# Nanobody edits on a right-handed beta-helix domain

The target is a right-handed beta helix domain-containing protein from Tetrasphaera, and the binder is a nanobody. Residues are numbered sequentially along each chain as shown.

Target sequence: MMTVKNNILLHNNHNRIGVFDNTVRGGIQVAGNDSPAIRLRNNTVGHNMALRNNDVKIAFVAKNNTIGGQGQCFGNDIAPTGSGNTAGGGLTGQCTNLD

Starting nanobody: EVQLVESGGGLVQPGGSLRLSCAASGSNVIFDIMAWYRQAPGKGRELVAGIADEGNTNYADSVKGRFTISRDNAKNTLYLQMNSLRPEDTAVYYCAFYDKDDWGIRDKKYWGQGTLVTVSS

The predicted pose of the binder on its target:
Amino acid sequence: MMTVKNNILLHNNHNRIGVFDNTVRGGIQVAGNDSPAIRLRNNTVGHNMALRNNDVKIAFVAKNNTIGGQGQCFGNDIAPTGSGNTAGGGLTGQCTNLD
Amino acid sequence: EVQLVESGGGLVQPGGSLRLSCAASGSNVIFDIMAWYRQAPGKGRELVAGIADEGNTNYADSVKGRFTISRDNAKNTLYLQMNSLRPEDTAVYYCAFYDKDDWGIRDKKYWGQGTLVTVSS
């Protein structure tokens, strides 16, 4: 099921985070979270997908995201794992193996 | 209702080994994250190790290389193999299982009652 949004901004969360099956005209920013798990799957993003400064305890996963801008992964205590991600502006930082 | 039962705690000398188990009963719930926490007297509860449905694992720095987490999904059972035990590992060990479908705002998880591990001469 597809959900259309302008932006997704997830900051300072402590619960499990799931970002699934969204169409985002702007960007996704997931930053500063202290979470058992962060998972991003099957999103279409017009601009950047930025995963920054998250303290992820157990599972950090990005799969099958189509990113118009950059995929940016920086400052996370563990790197996200996954596959099938494409970024028109490139996958950078801790994201470089997610394609 | 989900009930989690830990077992395998006890008294062991430094350098020894223990294997903890945590089994879920009375449930048709599917679990995502299964994790071990511990709480020493006078301290807060801390994560020891976790394992996610995808197989991702993480360990506290203080236990890396000594403890191994694993799960058996057919039995809804979580394990912790604890080797090279030290007095600082003395704590009540708790398991926690996260409900796979009830995440987000509620972020539903279930706790066991704990099993005591004492590492002493």

Every structure here is computed, and so is every verdict of better or worse: they come from predicted interfaces, not from measured binding.

## CDR3 tip and CDR2 edge

Step 1 edits the starting design with I30→T/D102→V/I105→P. The binder's I30, in CDR1, has no lasting contact with the target. D102 and I105 are in CDR3: D102 only grazes the target's R16, while the backbone of I105 hydrogen-bonds to the target's N15. Carrying I30→T/D102→V/I105→P, the binder is probably a stronger binder than the running best, and all three edits are carried forward. V102 now makes a backbone hydrogen bond to R16, P105 touches N15 only lightly, and T30 still reaches nothing. Swapping an acid for an apolar side chain at 102 may help, but the three edits are not separated.

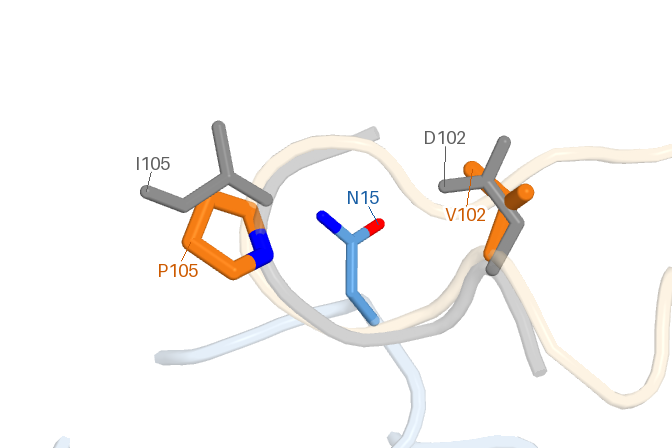
I105→P and D102→V beside the target's N15, with the old side chains in gray, the new ones in orange and the target in blue. Throughout, dashed lines are the polar contacts of just the one model drawn; the text goes by what most predictions agree on, which may be fewer bonds.

Step 2 tries N56→I/Y98→F. In CDR2, the binder's N56 rests on the target's A59; in CDR3, Y98 lies against R16 and P36. The N56→I/Y98→F variant is set against the running best, and its binding to the target is predicted to be superior. Both edits are carried forward. Each new residue touches the same target residues as the old one. Both edits reduce polarity, and I56 offers the small, apolar A59 a greasier partner, which is a plausible reason for the gain.

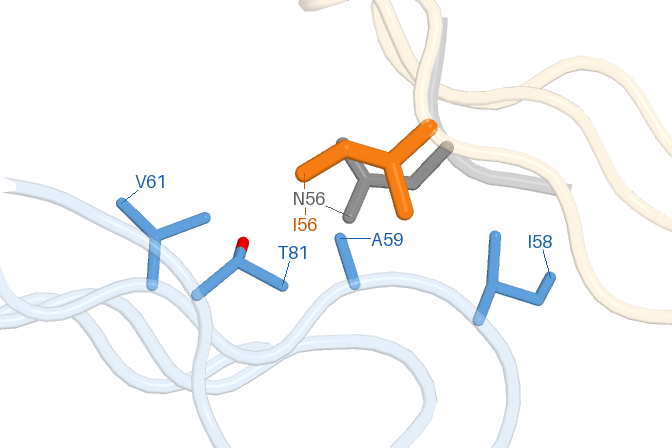
N56→I near the target's I58, A59, V61 and T81.

## Acidic residues facing the arginines

Step 3 tries D32→K/E54→G/D107→H, one edit in each CDR. All three old residues are acids. D32 forms salt bridges with the target's R16 and R39, E54 with R39 and R41, and D107 with R16. E54 also lies along R39, and D107 touches N15 and hydrogen-bonds through its side chain to the backbone of R16. Affinity after D32→K/E54→G/D107→H is expected to stand far below that of the running best, which stays as it was. The model no longer settles on a binding pose, so no new contacts can be read. The likely reason is charge: three acids facing arginines are gone, and K32 adds a positive charge of its own.

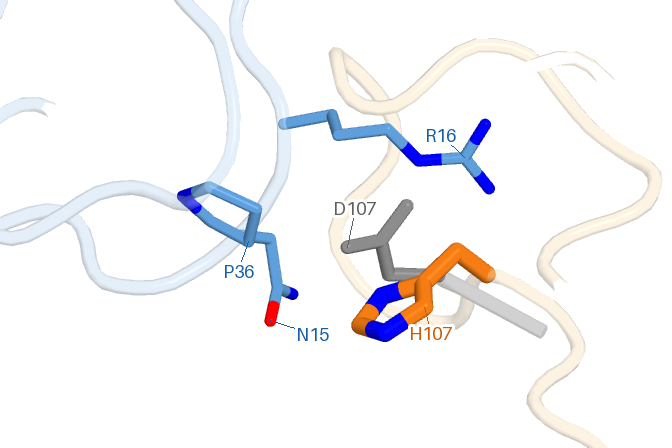
D107→H laid onto the earlier design's pose, with the target's N15, R16 and P36.

Step 4 tries G50→L/D107→P. The binder's G50, in CDR2, lightly touches the target's I58, and D107 has the R16 and N15 contacts described above. Carrying G50→L/D107→P, the binder is probably a far weaker binder than the running best, which is kept. Again the predicted complex has no dependable pose. Losing the charge that pairs with R16 probably contributes, though the bulkier residue at 50 could matter too.

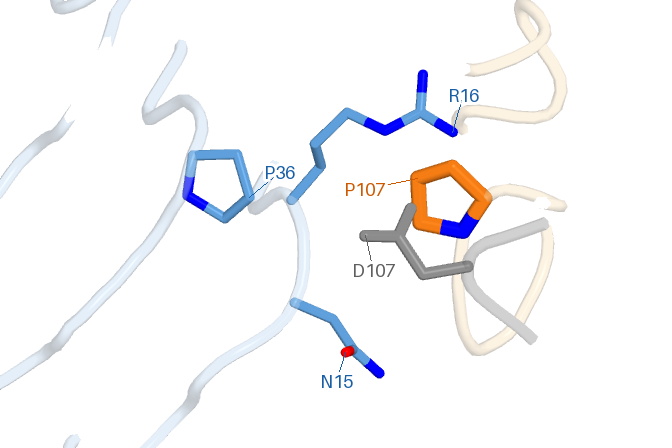
D107→P laid onto the earlier design's pose, with the target's N15, R16 and P36.

## CDR2 edge and the aromatic at 98

Step 5 tries I56→S/F98→Y. I56 sits on the target's A59, and F98 on R16 and P36. The I56→S/F98→Y variant is set against the running best, and its binding to the target is predicted to be inferior. The running best stands. The listed contacts are the same before and after, so they don't explain the drop. Both new side chains are more polar, which may suit these spots less well.

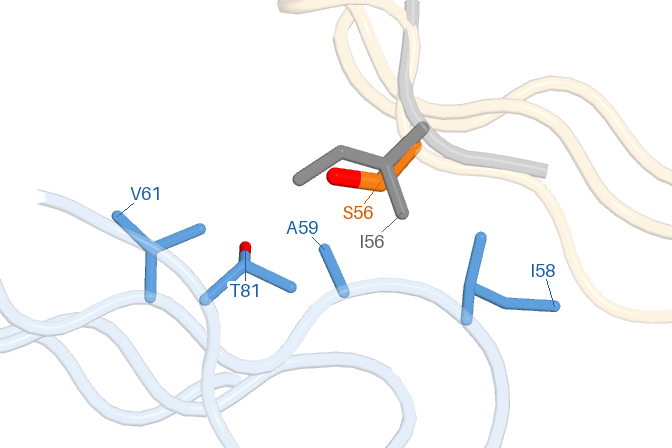
I56→S near the target's I58, A59, V61 and T81.

Step 6 tries G50→P/N58→D/F98→Y. G50 grazes I58. N58, also in CDR2, rests on the target's K57 and hydrogen-bonds through its side chain to that residue's backbone. F98 covers R16 and P36. Affinity after G50→P/N58→D/F98→Y is predicted to stand far below that of the running best, which does not change. P50 now sits against I58 and Y98 keeps its contacts, but D58 holds nothing. Elsewhere, the binder's I33 loses P36 and its framework residue L47 loses I58. The missing contacts at 58 are a plausible part of the cause, though not an isolated one.

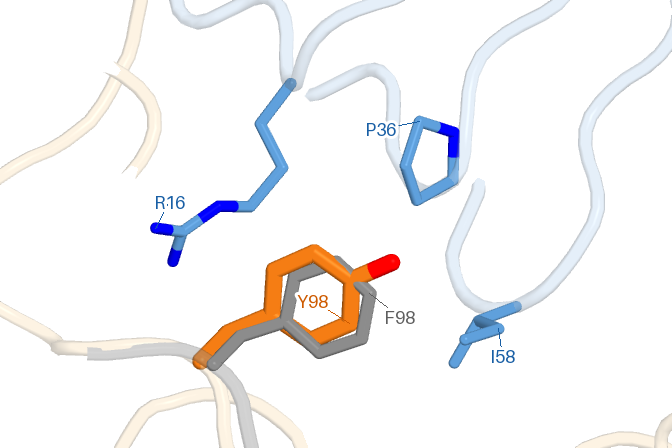
F98→Y with the target's R16, P36 and I58.

## CDR1 and CDR2 around R39

Step 7 tries D32→L/D53→E/G104→I. D32 forms salt bridges with the target's R16 and R39. D53, in CDR2, makes slight contact with R39, and the backbone of G104, in CDR3, hydrogen-bonds to N15. Carrying D32→L/D53→E/G104→I, the binder is probably a far weaker binder than the running best, which remains in place. No reliable pose comes out of the model. L32 cannot pair with arginine, a likely contributor, whereas E53 keeps its negative charge.

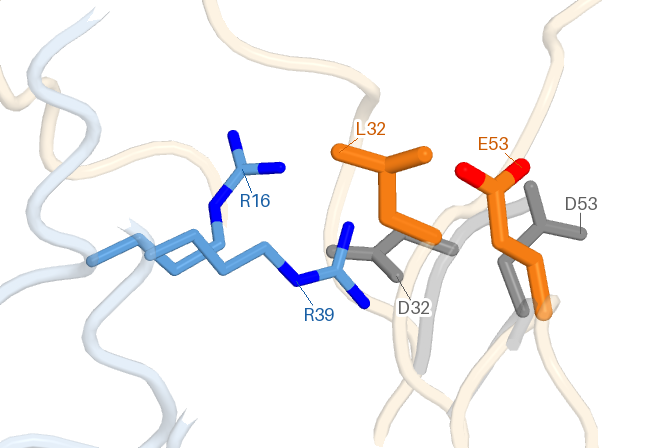
D32→L and D53→E with the target's R16 and R39.

Step 8 tries A35→L/E54→R. A35, in CDR1, just meets the target's I58, while E54 lies along R39 and forms salt bridges with R39 and R41. The A35→L/E54→R variant is set against the running best, and its binding to the target is predicted to be far inferior, so neither edit is kept. The pose is lost here as well. R54 would place a positive charge near two arginines, which probably repels, but the larger residue at 35 may share the blame.

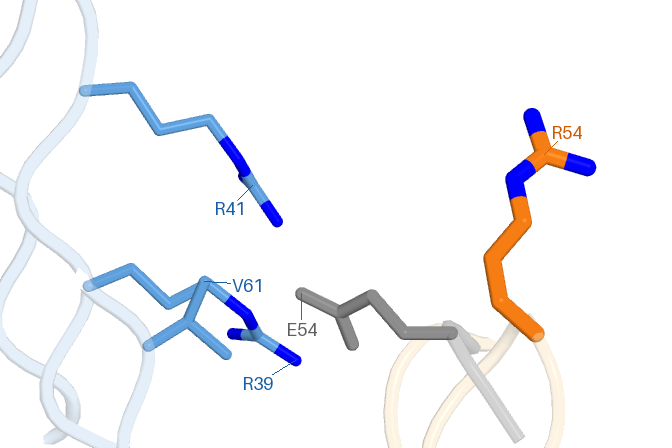
E54→R laid onto the earlier design's pose, with the target's R39, R41 and V61.

## W103 and the side chain at 33

Step 9 tries W103→S alone. In the running best, this CDR3 tryptophan covers the target's G18 and F20. Affinity after W103→S is predicted to stand below that of the running best, which is retained. S103 reaches nothing on the target. N58 also loses its packing against K57, and the backbone hydrogen bonds from V102 to R16 and from G104 to N15 disappear, while D32 newly rests on R16. Serine is probably too small and polar to replace the broad aromatic surface.

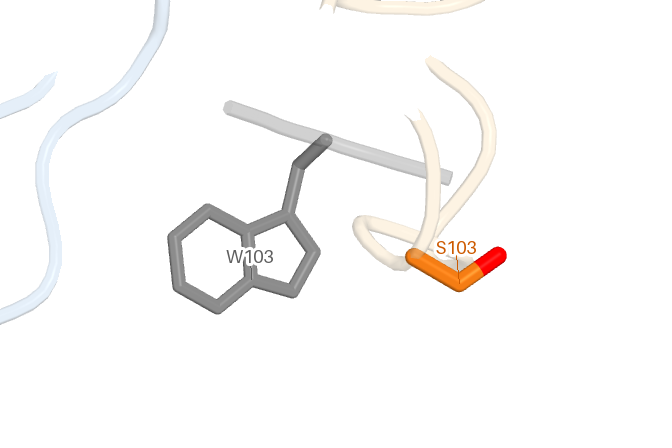
W103→S, with the old binder laid onto the new pose and no target residue close enough to be drawn.

Step 10 tries I33→M/V102→T. The binder's I33, in CDR1, nestles among the target's R16, P36 and I58; V102 makes a backbone hydrogen bond to R16. Carrying I33→M/V102→T, the binder is probably a far weaker binder than the running best, which is unchanged. Yet M33 keeps all its contacts and adds A37, T102 keeps the hydrogen bond, and W103 gains I17. The contacts give no reason for the fall.

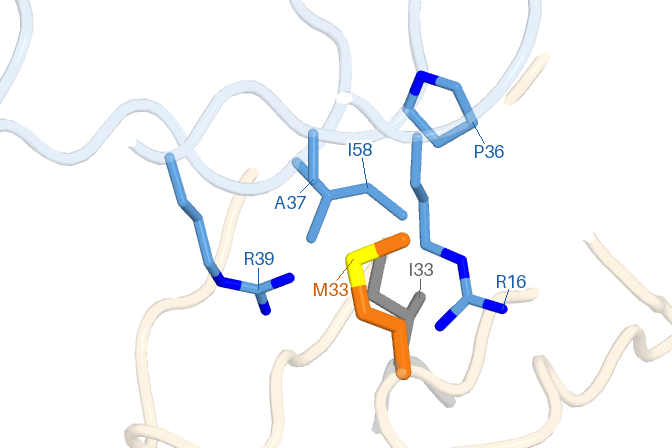
I33→M with the target's R16, P36, A37, R39 and I58.

Step 11 tries I33→L alone, at the same spot among R16, P36 and I58. The I33→L variant is set against the running best, and its binding to the target is predicted to be superior. The edit is carried forward. L33 keeps the old contacts and adds A37, while N58 trades its packing on K57 for I58. Leucine stays apolar and about the same size, which suits this pocket, but M33 touched the same residues, so contacts alone don't explain the gain.

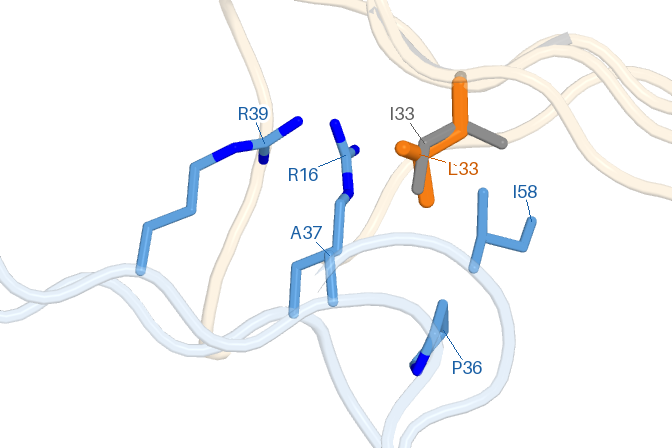
I33→L with the target's R16, P36, A37, R39 and I58.

## CDR2 floor and its neighbors

Step 12 tries A35→Y/T57→S/N58→T. A35 and T57 each brush the target's I58. N58 sits on I58 and hydrogen-bonds through its side chain to the backbone of K57. Affinity after A35→Y/T57→S/N58→T is predicted to stand far below that of the running best, which holds. Y35 and T58 both rest on I58, but S57 touches nothing and the hydrogen bond to K57 is gone. I56 also loses A59, and G104 loses its bond to N15. The much larger side chain at 35 may push the loops away, though the edits are not separated.

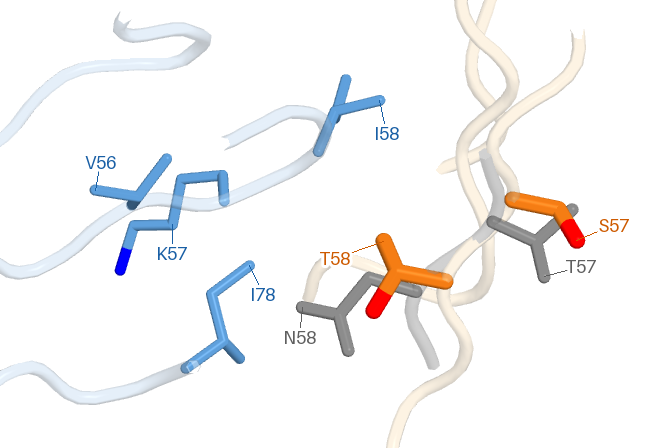
N58→T and T57→S with the target's V56, K57, I58 and I78.

## CDR3 acids and the CDR2 core

Step 13 tries D99→P alone. The backbone of this CDR3 residue hydrogen-bonds to the target's R16. Carrying D99→P, the binder is probably a weaker binder than the running best, which is kept. P99 retains that bond, but W103 loses F20 and P105 loses its backbone hydrogen bond to N15. Those losses nearby are the only visible clue.

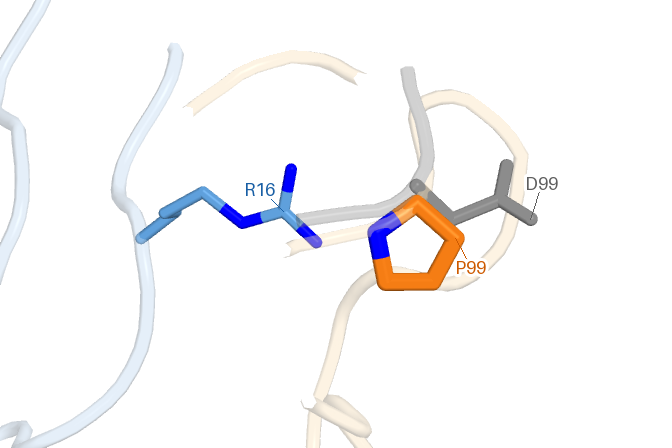
D99→P with the target's R16.

Step 14 tries I51→P alone. I51, in CDR2, has a marginal contact with the target's I58. The I51→P variant is set against the running best, and its binding to the target is predicted to be far inferior. The running best carries on. No trustworthy pose remains, and so slight a contact doesn't account for that; proline's rigid backbone may disturb the loop.

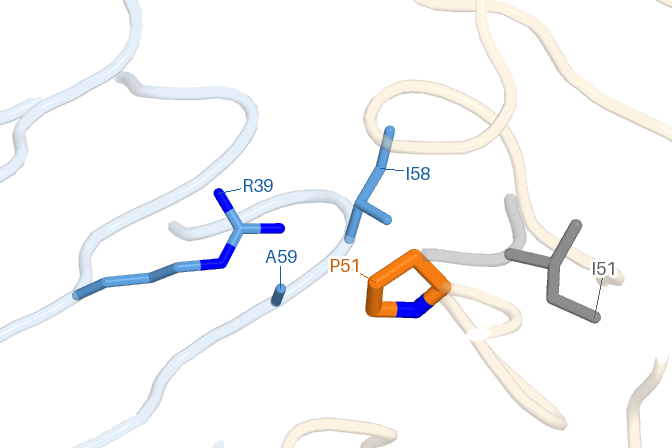
I51→P with the target's R39, I58 and A59.

Step 15 tries D107→Y alone, replacing the acid that bridges to R16, bonds to its backbone and touches N15. Affinity after D107→Y is predicted to stand far below that of the running best, which stays. Y107 touches only N15. F98 loses R16 and P105 loses its bond to N15, though D32 now rests on R16. With no charge to offer, tyrosine can't replace the salt bridge, the likeliest reason.

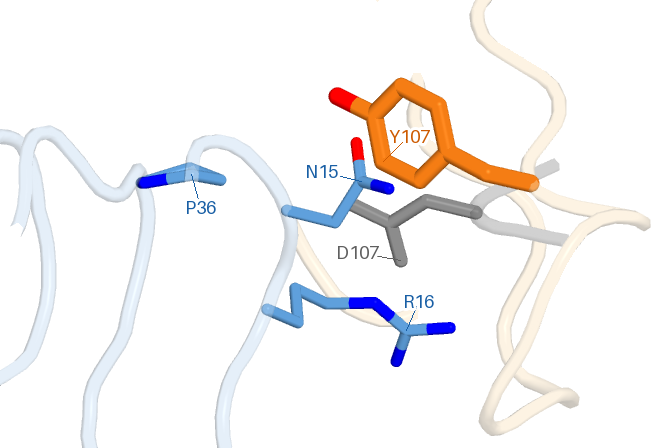
D107→Y with the target's N15, R16 and P36.

Step 16 tries A52→L alone. A52, in CDR2, lightly touches the target's R39, I58 and A59. Carrying A52→L, the binder is probably a far weaker binder than the running best, which is not replaced. The model finds no firm pose. Leucine is probably too bulky for a place where alanine already meets the target.

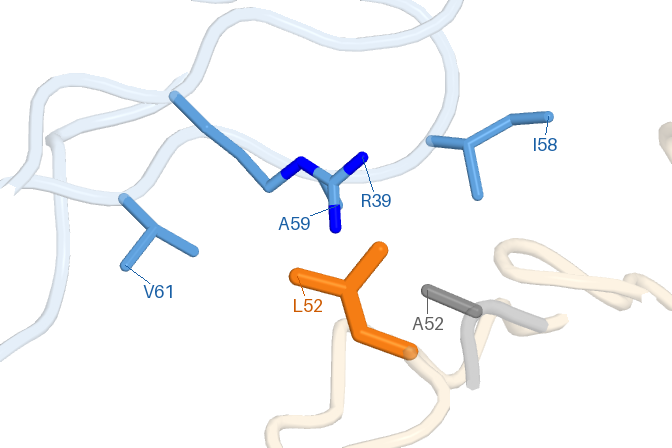
A52→L with the target's R39, I58, A59 and V61.

The overall best is the design from step 11, with I30→T/I33→L/N56→I/Y98→F/D102→V/I105→P. It is predicted to be a far stronger binder than the starting design.

Final design: EVQLVESGGGLVQPGGSLRLSCAASGSNVTFDLMAWYRQAPGKGRELVAGIADEGITNYADSVKGRFTISRDNAKNTLYLQMNSLRPEDTAVYYCAFFDKDVWGPRDKKYWGQGTLVTVSS

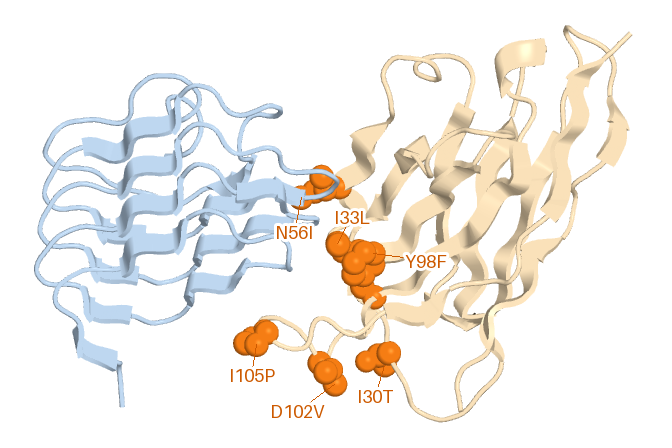
The whole final complex, with the target in pale blue, the binder in pale orange and the side chains that differ from the start as orange spheres.

## What this target wants from a binder

The predictions favor acids facing the target's arginines. D107 has the clearest case: D107→Y fails badly alone, and histidine and proline fail in company. D32 and E54 also form salt bridges, and every set that removes either falls far behind, though neither is tested alone.

Between these charges, the predictions favor apolar and aromatic surface: leucine at 33, tryptophan at 103 against G18 and F20, and probably isoleucine at 56 and phenylalanine at 98, which were only ever changed alongside other edits. N58 looks worth keeping for its hydrogen bond to K57, with the same caveat.

The predictions disfavor bulk at A52 and proline at I51 or D99, each tested alone. Larger residues at G50 and A35 appear only in losing sets, so they are best treated with caution.